# Minibinder mutations against a PTS subunit IIA

The target was the PTS lactose/cellobiose transporter subunit IIA from Coriobacteriales.

Target sequence: MTQNEAQAISLEIIANAGDAFSNFYQAIHSAREGNFNEADRLVEEGKKALNEAHNAQTRMLTEEAQGKDVPVGIIVAHSQDHLMSAILFECVAKEFILLYREKFQTAENQVVSKEVTS

Starting binder sequence: SGFDFDDPEDRRFLRRIVRRALESSPNLEYALRDMLESVALLALDNGAEDRVPELTAEVDEIYAEVKRRREAAAQ

Predicted starting complex, target first:
Amino acid sequence: MTQNEAQAISLEIIANAGDAFSNFYQAIHSAREGNFNEADRLVEEGKKALNEAHNAQTRMLTEEAQGKDVPVGIIVAHSQDHLMSAILFECVAKEFILLYREKFQTAENQVVSKEVTS
Amino acid sequence: SGFDFDDPEDRRFLRRIVRRALESSPNLEYALRDMLESVALLALDNGAEDRVPELTAEVDEIYAEVKRRREAAAQ
């Protein structure tokens, strides 16, 4: 592939990984407010954006595996940092959502328990 | 031949990427810093470090526009 093509793919990865990160970030905040249906929707939107970034990366990896030249510059490396950060952040966001879910469930169980025993 | 900062198609593509990144971000100041780094790295890869002030100014303009739209939408 040409240097222009590799640079364009790298910018697409950065944009899609950024979109994914943004959705995961907003999902945590929705979960903190107890809005779990919205948090789950935002996680799914983030996963769609992450899949687009992965598809772009796969185009470069496929050409490299075929022995074709893939021009590597600093922007290509930078795009991989964004992709890895978004992948990691998905995992972190899911863990925070689980914690908030348990926190809200614990508070609800305490209220129900008091009503039953009084 | 890499990214051509004088080619209208390449410049439109870059502006679209920067705008999309800024418009989607929950932390606009962090996204600004990230986009400034990205355009500088792109210029460096193309041996076009002399273009960084121009690209920086364009990113700042897009940032200001996105910020104004967010502030208007919050009213």
């Amino acid at each position: 592939m040409t240097q222009n093509e590799a640079q364009a793919i790298s910018l697409e990865i950065i944009a899609n990984a950024g979109d994914a990160f943004s959705n995961f970030y907003q999902a945590i905040h929705s979960a903190r407010e107890g809005n779990f249906n919205e948090a789950d929707r935002l996680v799914e939107e983030g996963k769609k954006a992450l899949n687009e970034a992965h598809n772009a990366q796969t185009r470069m990896l496929t050409e490299e595996a075929q022995g074709k030249d893939v021009p590597v510059g600093i922007i290509v490396a930078h795009s991989q940092d964004h992709l890895m950060s978004a992948i990691l952040f998905e995992c972190v966001a899911k863990e925070f959502i689980l914690l908030y879910r348990e926190k809200f469930q614990t508070a609800e169980n305490q209220v129900v328990s008091k009503e039953v025993t009084s | 031949s890499g990214f051509d900062f004088d080619d209208p198609e390449d410049r439109r593509f870059l502006r679209r990427i920067v705008r999309r990144a800024l418009e989607s971000s929950p932390n606009l100041e962090y996204a600004l810093r990230d986009m400034l780094e990205s355009v500088a790295l792109l210029a460096l890869d193309n041996g076009a470090e002399d273009r960084v002030p121009e690209l920086t100014a364009e990113v700042d303009e897009i940032y200001a526009e996105v910020k104004r739209r967010r502030e208007a939408a919050a009213q």

All structures and binding outcomes here came from computation, not measurement.

## Round 1: Gly2Leu + Asp45Asn

Binder Gly2, in the N-terminal loop, grazed target Gln3, Asn4 and Gln7. Binder Asp45, in helix 2, lay against target Gly73 and Ile74 and hydrogen-bonded to the backbone of Ile74 and Ile75.

The predicted verdict was a severely impaired binder, so the start remained the running best. No reliable pose emerged. Asn may accept backbone hydrogen bonds less well than a carboxylate, though Leu2 could also have been responsible.

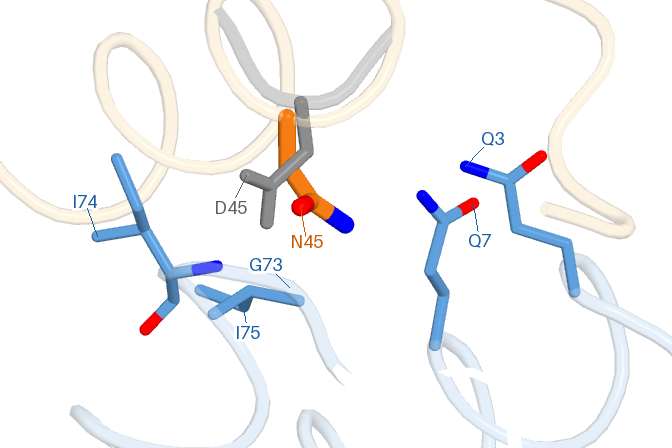
Asp45Asn overlaid on the earlier pose, with the old side chain gray, the new one orange, and target residues including Gly73, Ile74 and Ile75 blue. Dashes in these pictures mark polar contacts in a single prediction; some don't hold up in repeat predictions, and the text doesn't count them.

## Round 2: Phe13Gln + Asp45Glu

Binder Phe13, in helix 1, covered target Ala8, Leu11 and Glu12, while binder Asp45 held the target backbone at Ile74 and Ile75.

Predicted affinity was higher, and this variant became the running best. Gln13 only brushed target Asn4 and Ala8, but binder Phe3 now packed against target Gln7, Ala8 and Leu11. Glu45 kept the backbone bonds and added one to target Gln7. Its longer reach may have helped, though neither mutation was isolated. Losses included the salt bridge from binder Arg20 to target Asp19.

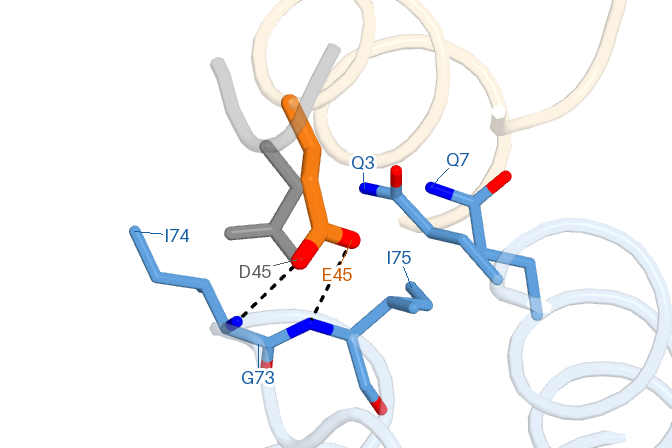
Asp45Glu with target Gln7, Gly73, Ile74 and Ile75.

## Round 3: Ala21Ser + Glu37Gln

Binder Ala21, in helix 1, rested on target Ala15. Binder Glu37, in helix 2, had no steady partner on the target.

The pair greatly worsened predicted binding and was dropped. The binder could not be placed confidently. A hydroxyl may have suited the small nonpolar contact poorly, or the lost charge may have mattered indirectly.

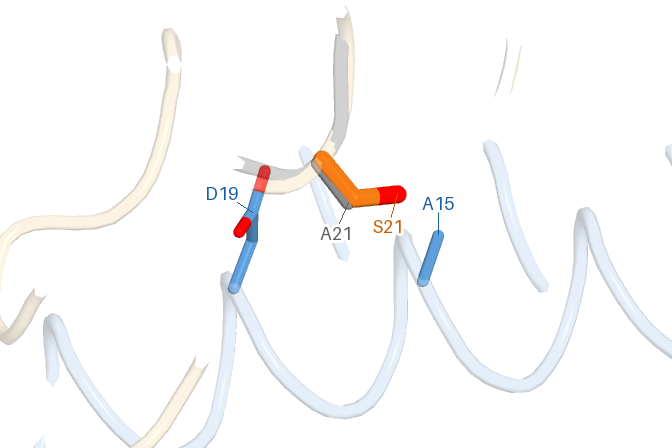
Ala21Ser overlaid on the earlier pose, with target Ala15 and Asp19.

## Round 4: Asn27Asp

Binder Asn27, in the loop between helices 1 and 2, lightly touched target Ser22.

After the mutation, computed affinity was lower, and Asn27 stayed. Asp27 made only glancing contact with target Ser22 and Gln26. Because the two side chains are similar in shape, the added charge was a plausible cause.

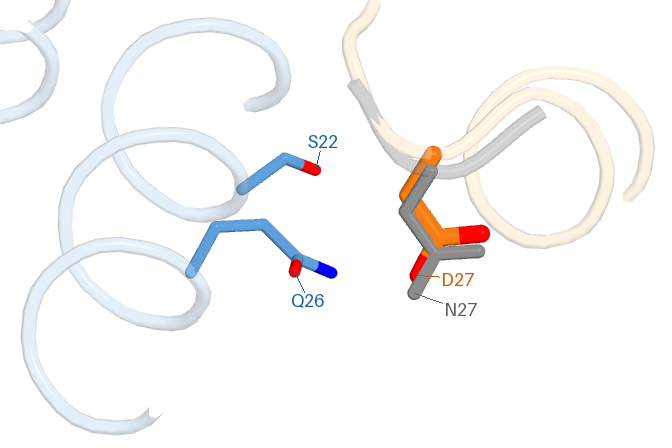
Asn27Asp with target Ser22 and Gln26.

## Round 5: Gly2Arg + Ser24Ala

Binder Gly2 made a backbone hydrogen bond to target Gln3, and binder Ser24, in helix 1, bonded to target Asp19.

When the pair was modeled, the complex was strongly destabilized, and neither mutation was kept. There was no dependable pose. Arg may have restricted a loop that needed glycine's flexibility, and Ala lacked the hydroxyl for bonding to target Asp19.

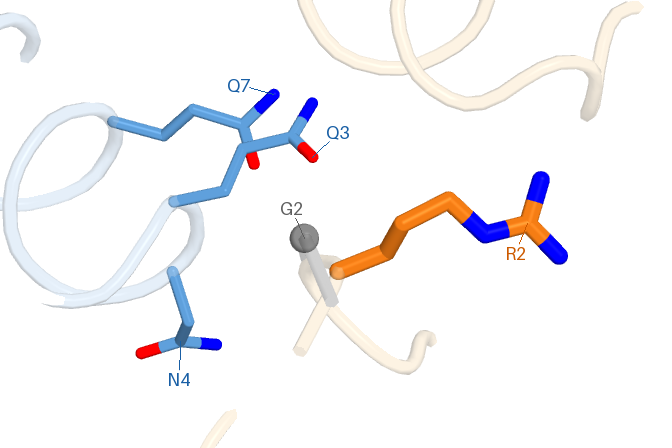
Gly2Arg with target Gln3, Asn4 and Gln7.

## Round 6: Asn27His

The binder's loop residue Asn27 had only its faint contact with target Ser22.

The computed verdict was a badly impaired binder, leaving the running best unchanged. No clear binding pose formed. Since both Asp and His did worse, Asn may have supported the loop's shape, a role its target contacts would not reveal.

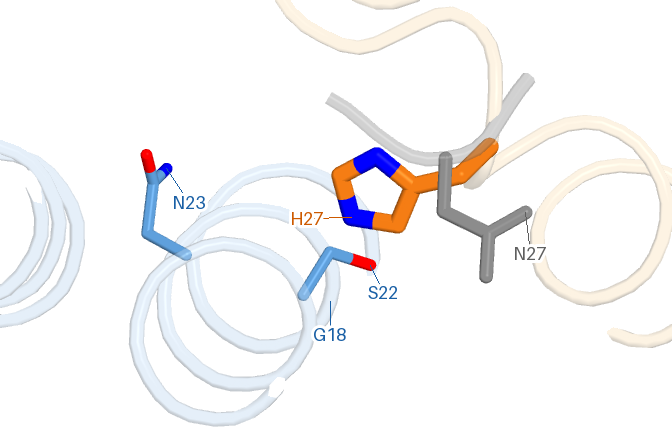
Asn27His overlaid on the earlier pose, with target Gly18, Ser22 and Asn23.

## Round 7: Phe3Leu + Glu45Arg

The binder's loop residue Phe3 lay across target Asn4, Gln7, Ala8 and Leu11. Binder Glu45 bonded to target Gln7 and the Ile74 and Ile75 backbone.

Against the running best, predicted affinity was far lower, and the variant was discarded. Its pose was uncertain. Arg probably could not replace a carboxylate as an acceptor for backbone NH groups, while Leu offered less packing surface than Phe.

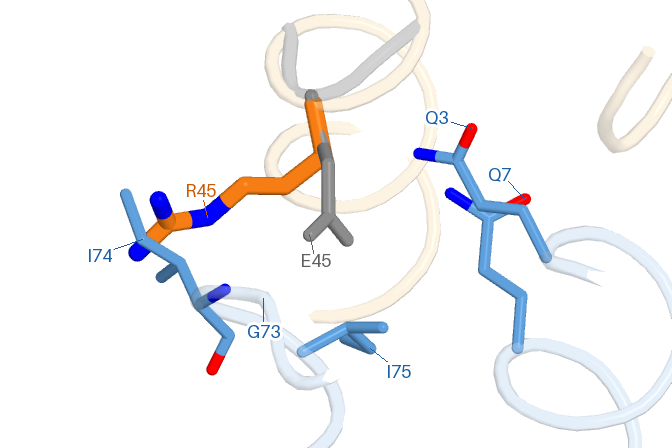
Glu45Arg overlaid on the earlier pose, with target Gln7, Ile74 and Ile75.

## Round 8: Gly2Lys + Asp10Leu

Binder Gly2 bonded through its backbone to target Gln3. Binder Asp10, in helix 1, hydrogen-bonded to target Asn4.

These mutations sharply weakened modeled binding and were not carried forward. No trustworthy pose was found. Leu's side chain cannot hydrogen-bond, so a lost link to target Asn4 may have compounded any cost of replacing glycine.

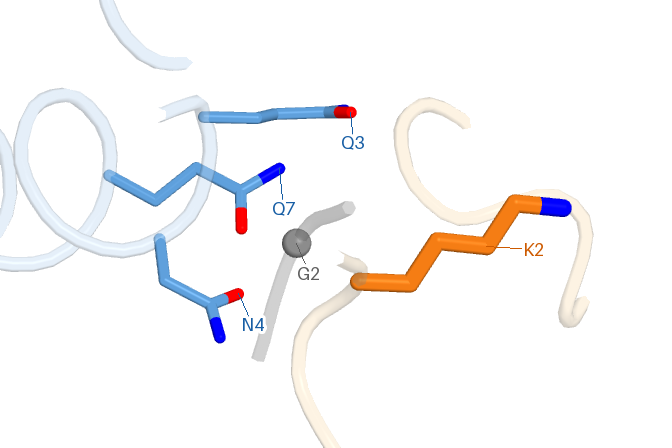
Gly2Lys with target Gln3, Asn4 and Gln7.

## Round 9: Gly2Ile + Asp34Thr

Binder Gly2 had its bond to target Gln3. Binder Asp34, in helix 2, both packed against and hydrogen-bonded to target His82.

After these mutations, expected affinity was much lower, and the running best stood. Ile2 leaned on target Gln3 without the bond, Thr34 merely skimmed target Ile14 and His82, and binder Phe3 left target Leu11. The new packing apparently could not make up for the lost hydrogen bonds.

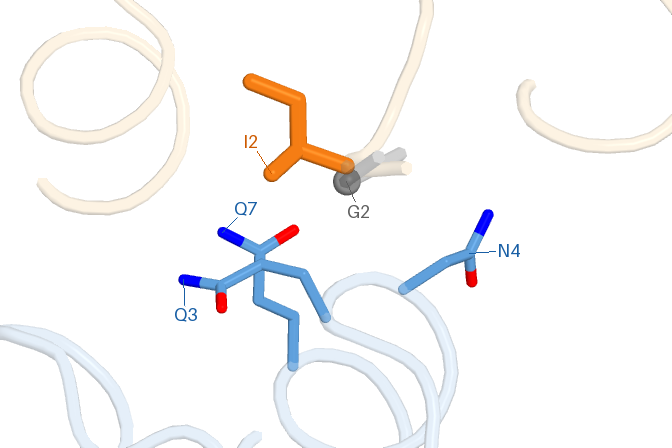
Gly2Ile with target Gln3, Asn4 and Gln7.

## Round 10: Glu37Ser + Leu41Val

In binder helix 2, Glu37 made no lasting target contact, whereas Leu41 sat against target His78.

Once modeled, the complex was greatly destabilized, and the pair was rejected. The binder's placement was unresolved. Val may have been too short to reach target His78, and both new residues favor helices less than those they replaced.

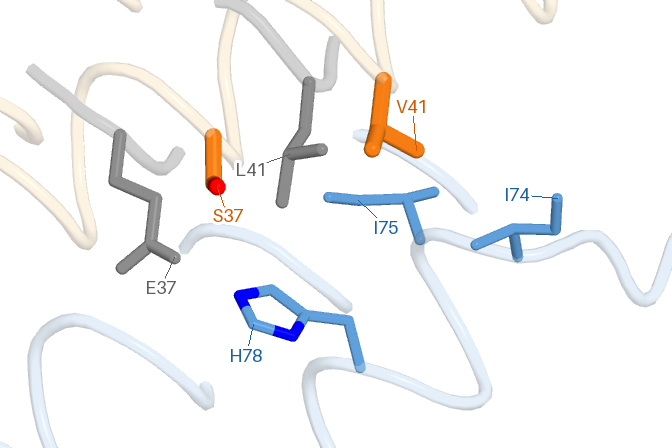
Glu37Ser + Leu41Val with target Ile74, Ile75 and His78.

## Round 11: Ala40Glu

Binder Ala40, in helix 2, had no consistent contact with the target.

The predicted verdict was an improved binder, and Glu40 joined the running best. It made no steady target contact either, so contacts did not explain the gain. An effect on helix stability or overall charge was possible.

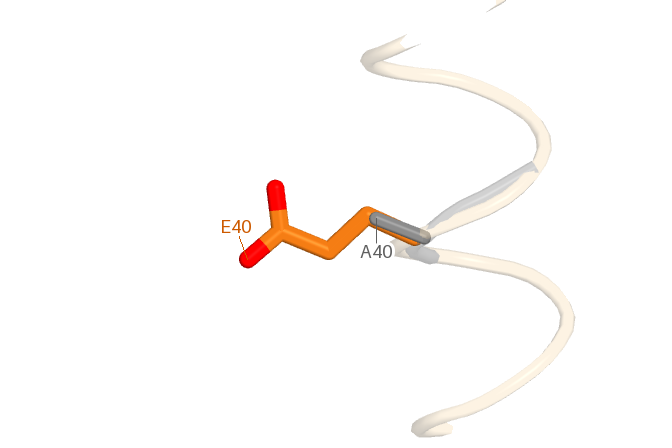
Ala40Glu, with no target residue close enough to draw.

## Round 12: Gln13Phe + Leu32Arg

Binder Gln13 only brushed target Asn4 and Ala8. Binder Leu32, in helix 2, did not steadily engage the target.

Computed affinity was higher, making this variant the running best. The restored Phe13 covered target Ala8, Leu11 and Glu12, and binder Leu42 reached target Leu11. Binder Phe3 gave up target Ala8 and Leu11, suggesting that either ring could cover this nonpolar patch, as in round 2. Arg32 had no steady target contact but may have contributed indirectly.

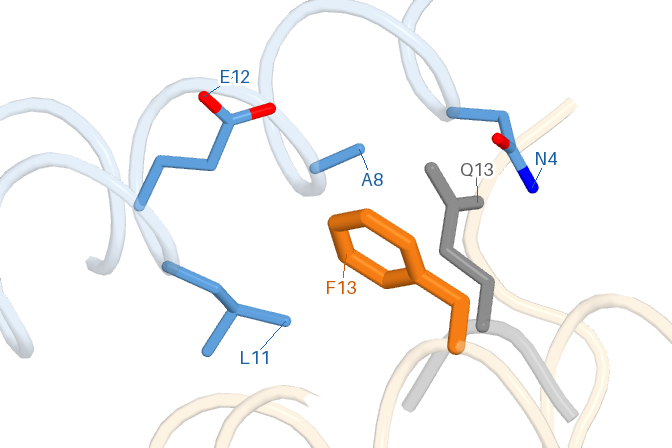
Gln13Phe with target Asn4, Ala8, Leu11 and Glu12.

## Round 13: Leu44Ile

Binder Leu44, in helix 2, had no persistent target contact.

The mutation left predicted binding about the same, and Leu44 was retained. Ile44 likewise found no partner, although binder Phe3 regained target Leu11. A conservative swap outside the contact surface probably mattered little.

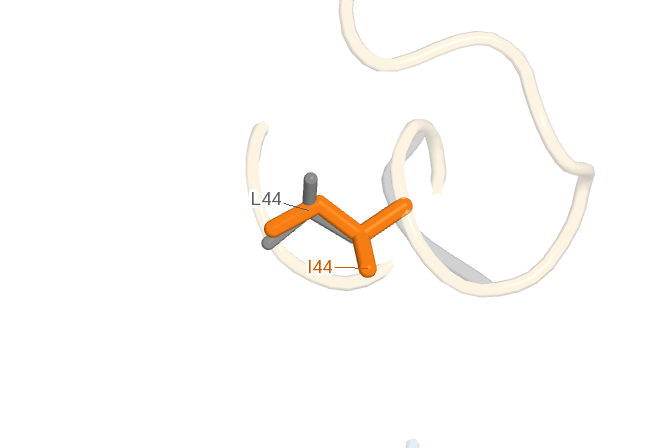
Leu44Ile, with no target residue near enough to show.

## Round 14: Asp10Gly + Glu45Asp

Binder Asp10 bonded to target Asn4. Binder Glu45 packed against target Gly73 and Ile75 and bonded to the Ile74 and Ile75 backbone.

After the mutations, predicted affinity was far lower, and both were dropped. Gly10 lost hold of the target, while Asp45 kept the backbone bonds. Binder Tyr30 and Asp34 lost their packing against target Gly18 and His82, respectively. Glycine's missing bond and its tendency to loosen helices were plausible causes, though the shorter Asp45 may have contributed.

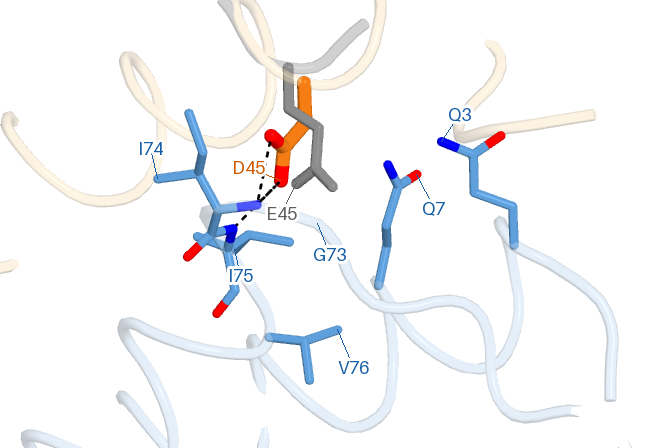
Glu45Asp with target Gly73, Ile74, Ile75 and Val76.

## Round 15: Ser24Asn + Pro26Thr

Binder Ser24 by now only grazed target Asp19. The binder's loop residue Pro26 nestled against target Ser22, Asn23 and Gln26.

When the pair was modeled, the complex was destabilized, so the running best held. Asn24 still scarcely reached target Asp19. Thr26 gained a bond to the target Ser22 backbone but lost target Asn23, and binder Tyr30 left target Gly18. Proline's rigidity may have been worth more than the added bond.

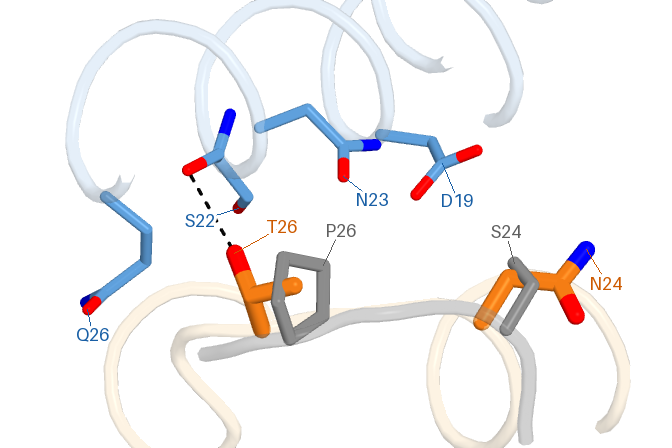
Ser24Asn + Pro26Thr with target Asp19, Ser22, Asn23 and Gln26.

## Round 16: Met35Ile + Glu45Asp

In binder helix 2, Met35 rested on target Ala15, and Glu45 held the target backbone at Ile74 and Ile75.

This pair worsened predicted binding and was not adopted. Ile35 had no steady target contact, while Asp45 kept the backbone bonds and added one from its own backbone to target Gln3. Binder Arg20 gained a salt bridge to target Asp19, but binder Pro26 and Tyr30 lost packing. Branched Ile may have lacked methionine's reach, though its effect could not be separated from that of Asp45.

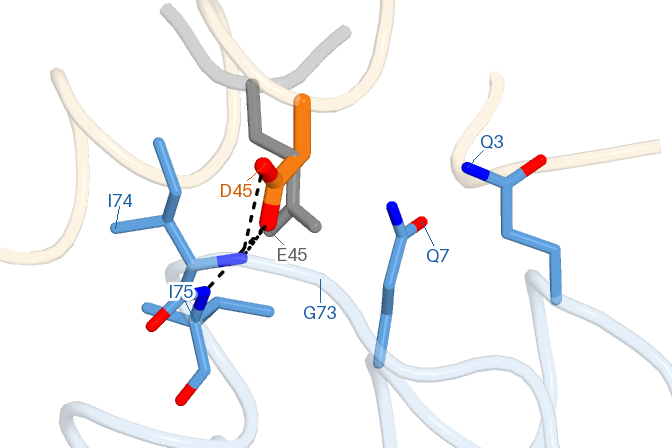
Glu45Asp with target Gln3, Gly73, Ile74 and Ile75.

## What the predictions favored

The overall best design came from round 12 and was predicted to bind far better than the start. It carried Leu32Arg + Ala40Glu + Asp45Glu, of which only Ala40Glu was tested alone.

Final binder sequence: SGFDFDDPEDRRFLRRIVRRALESSPNLEYARRDMLESVELLALENGAEDRVPELTAEVDEIYAEVKRRREAAAQ

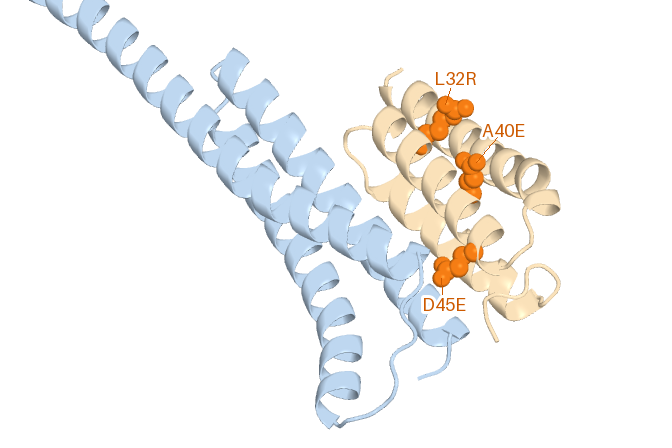
The final complex, with the target pale blue, the binder pale orange and side chains that differ from the start as orange spheres.

The predictions favored a carboxylate at binder position 45, probably Glu over Asp, facing the backbone of target Ile74 and Ile75. They also favored hydrogen-bonding Asp at binder positions 10 and 34, facing target Asn4 and His82.

Packing came from an aromatic binder ring over target Ala8 and Leu11, finally Phe13, supported by binder Ile17 and Leu42. Binder Met35 and Leu41 extended nonpolar side chains to target Ala15 and His78, while binder Pro26 and Tyr30 lay along the target helix from Gly18 to Gln26. Away from the contacts, Glu was favored at binder position 40 and Arg was at least tolerated at 32.

The predictions argued against replacing binder Asn27 with Asp or His. With less certainty, because the mutations came in pairs, they also disfavored bulky replacements for binder Gly2, loss of the acids at 10, 34 or 45, and β-branched residues at 26, 35 or 41.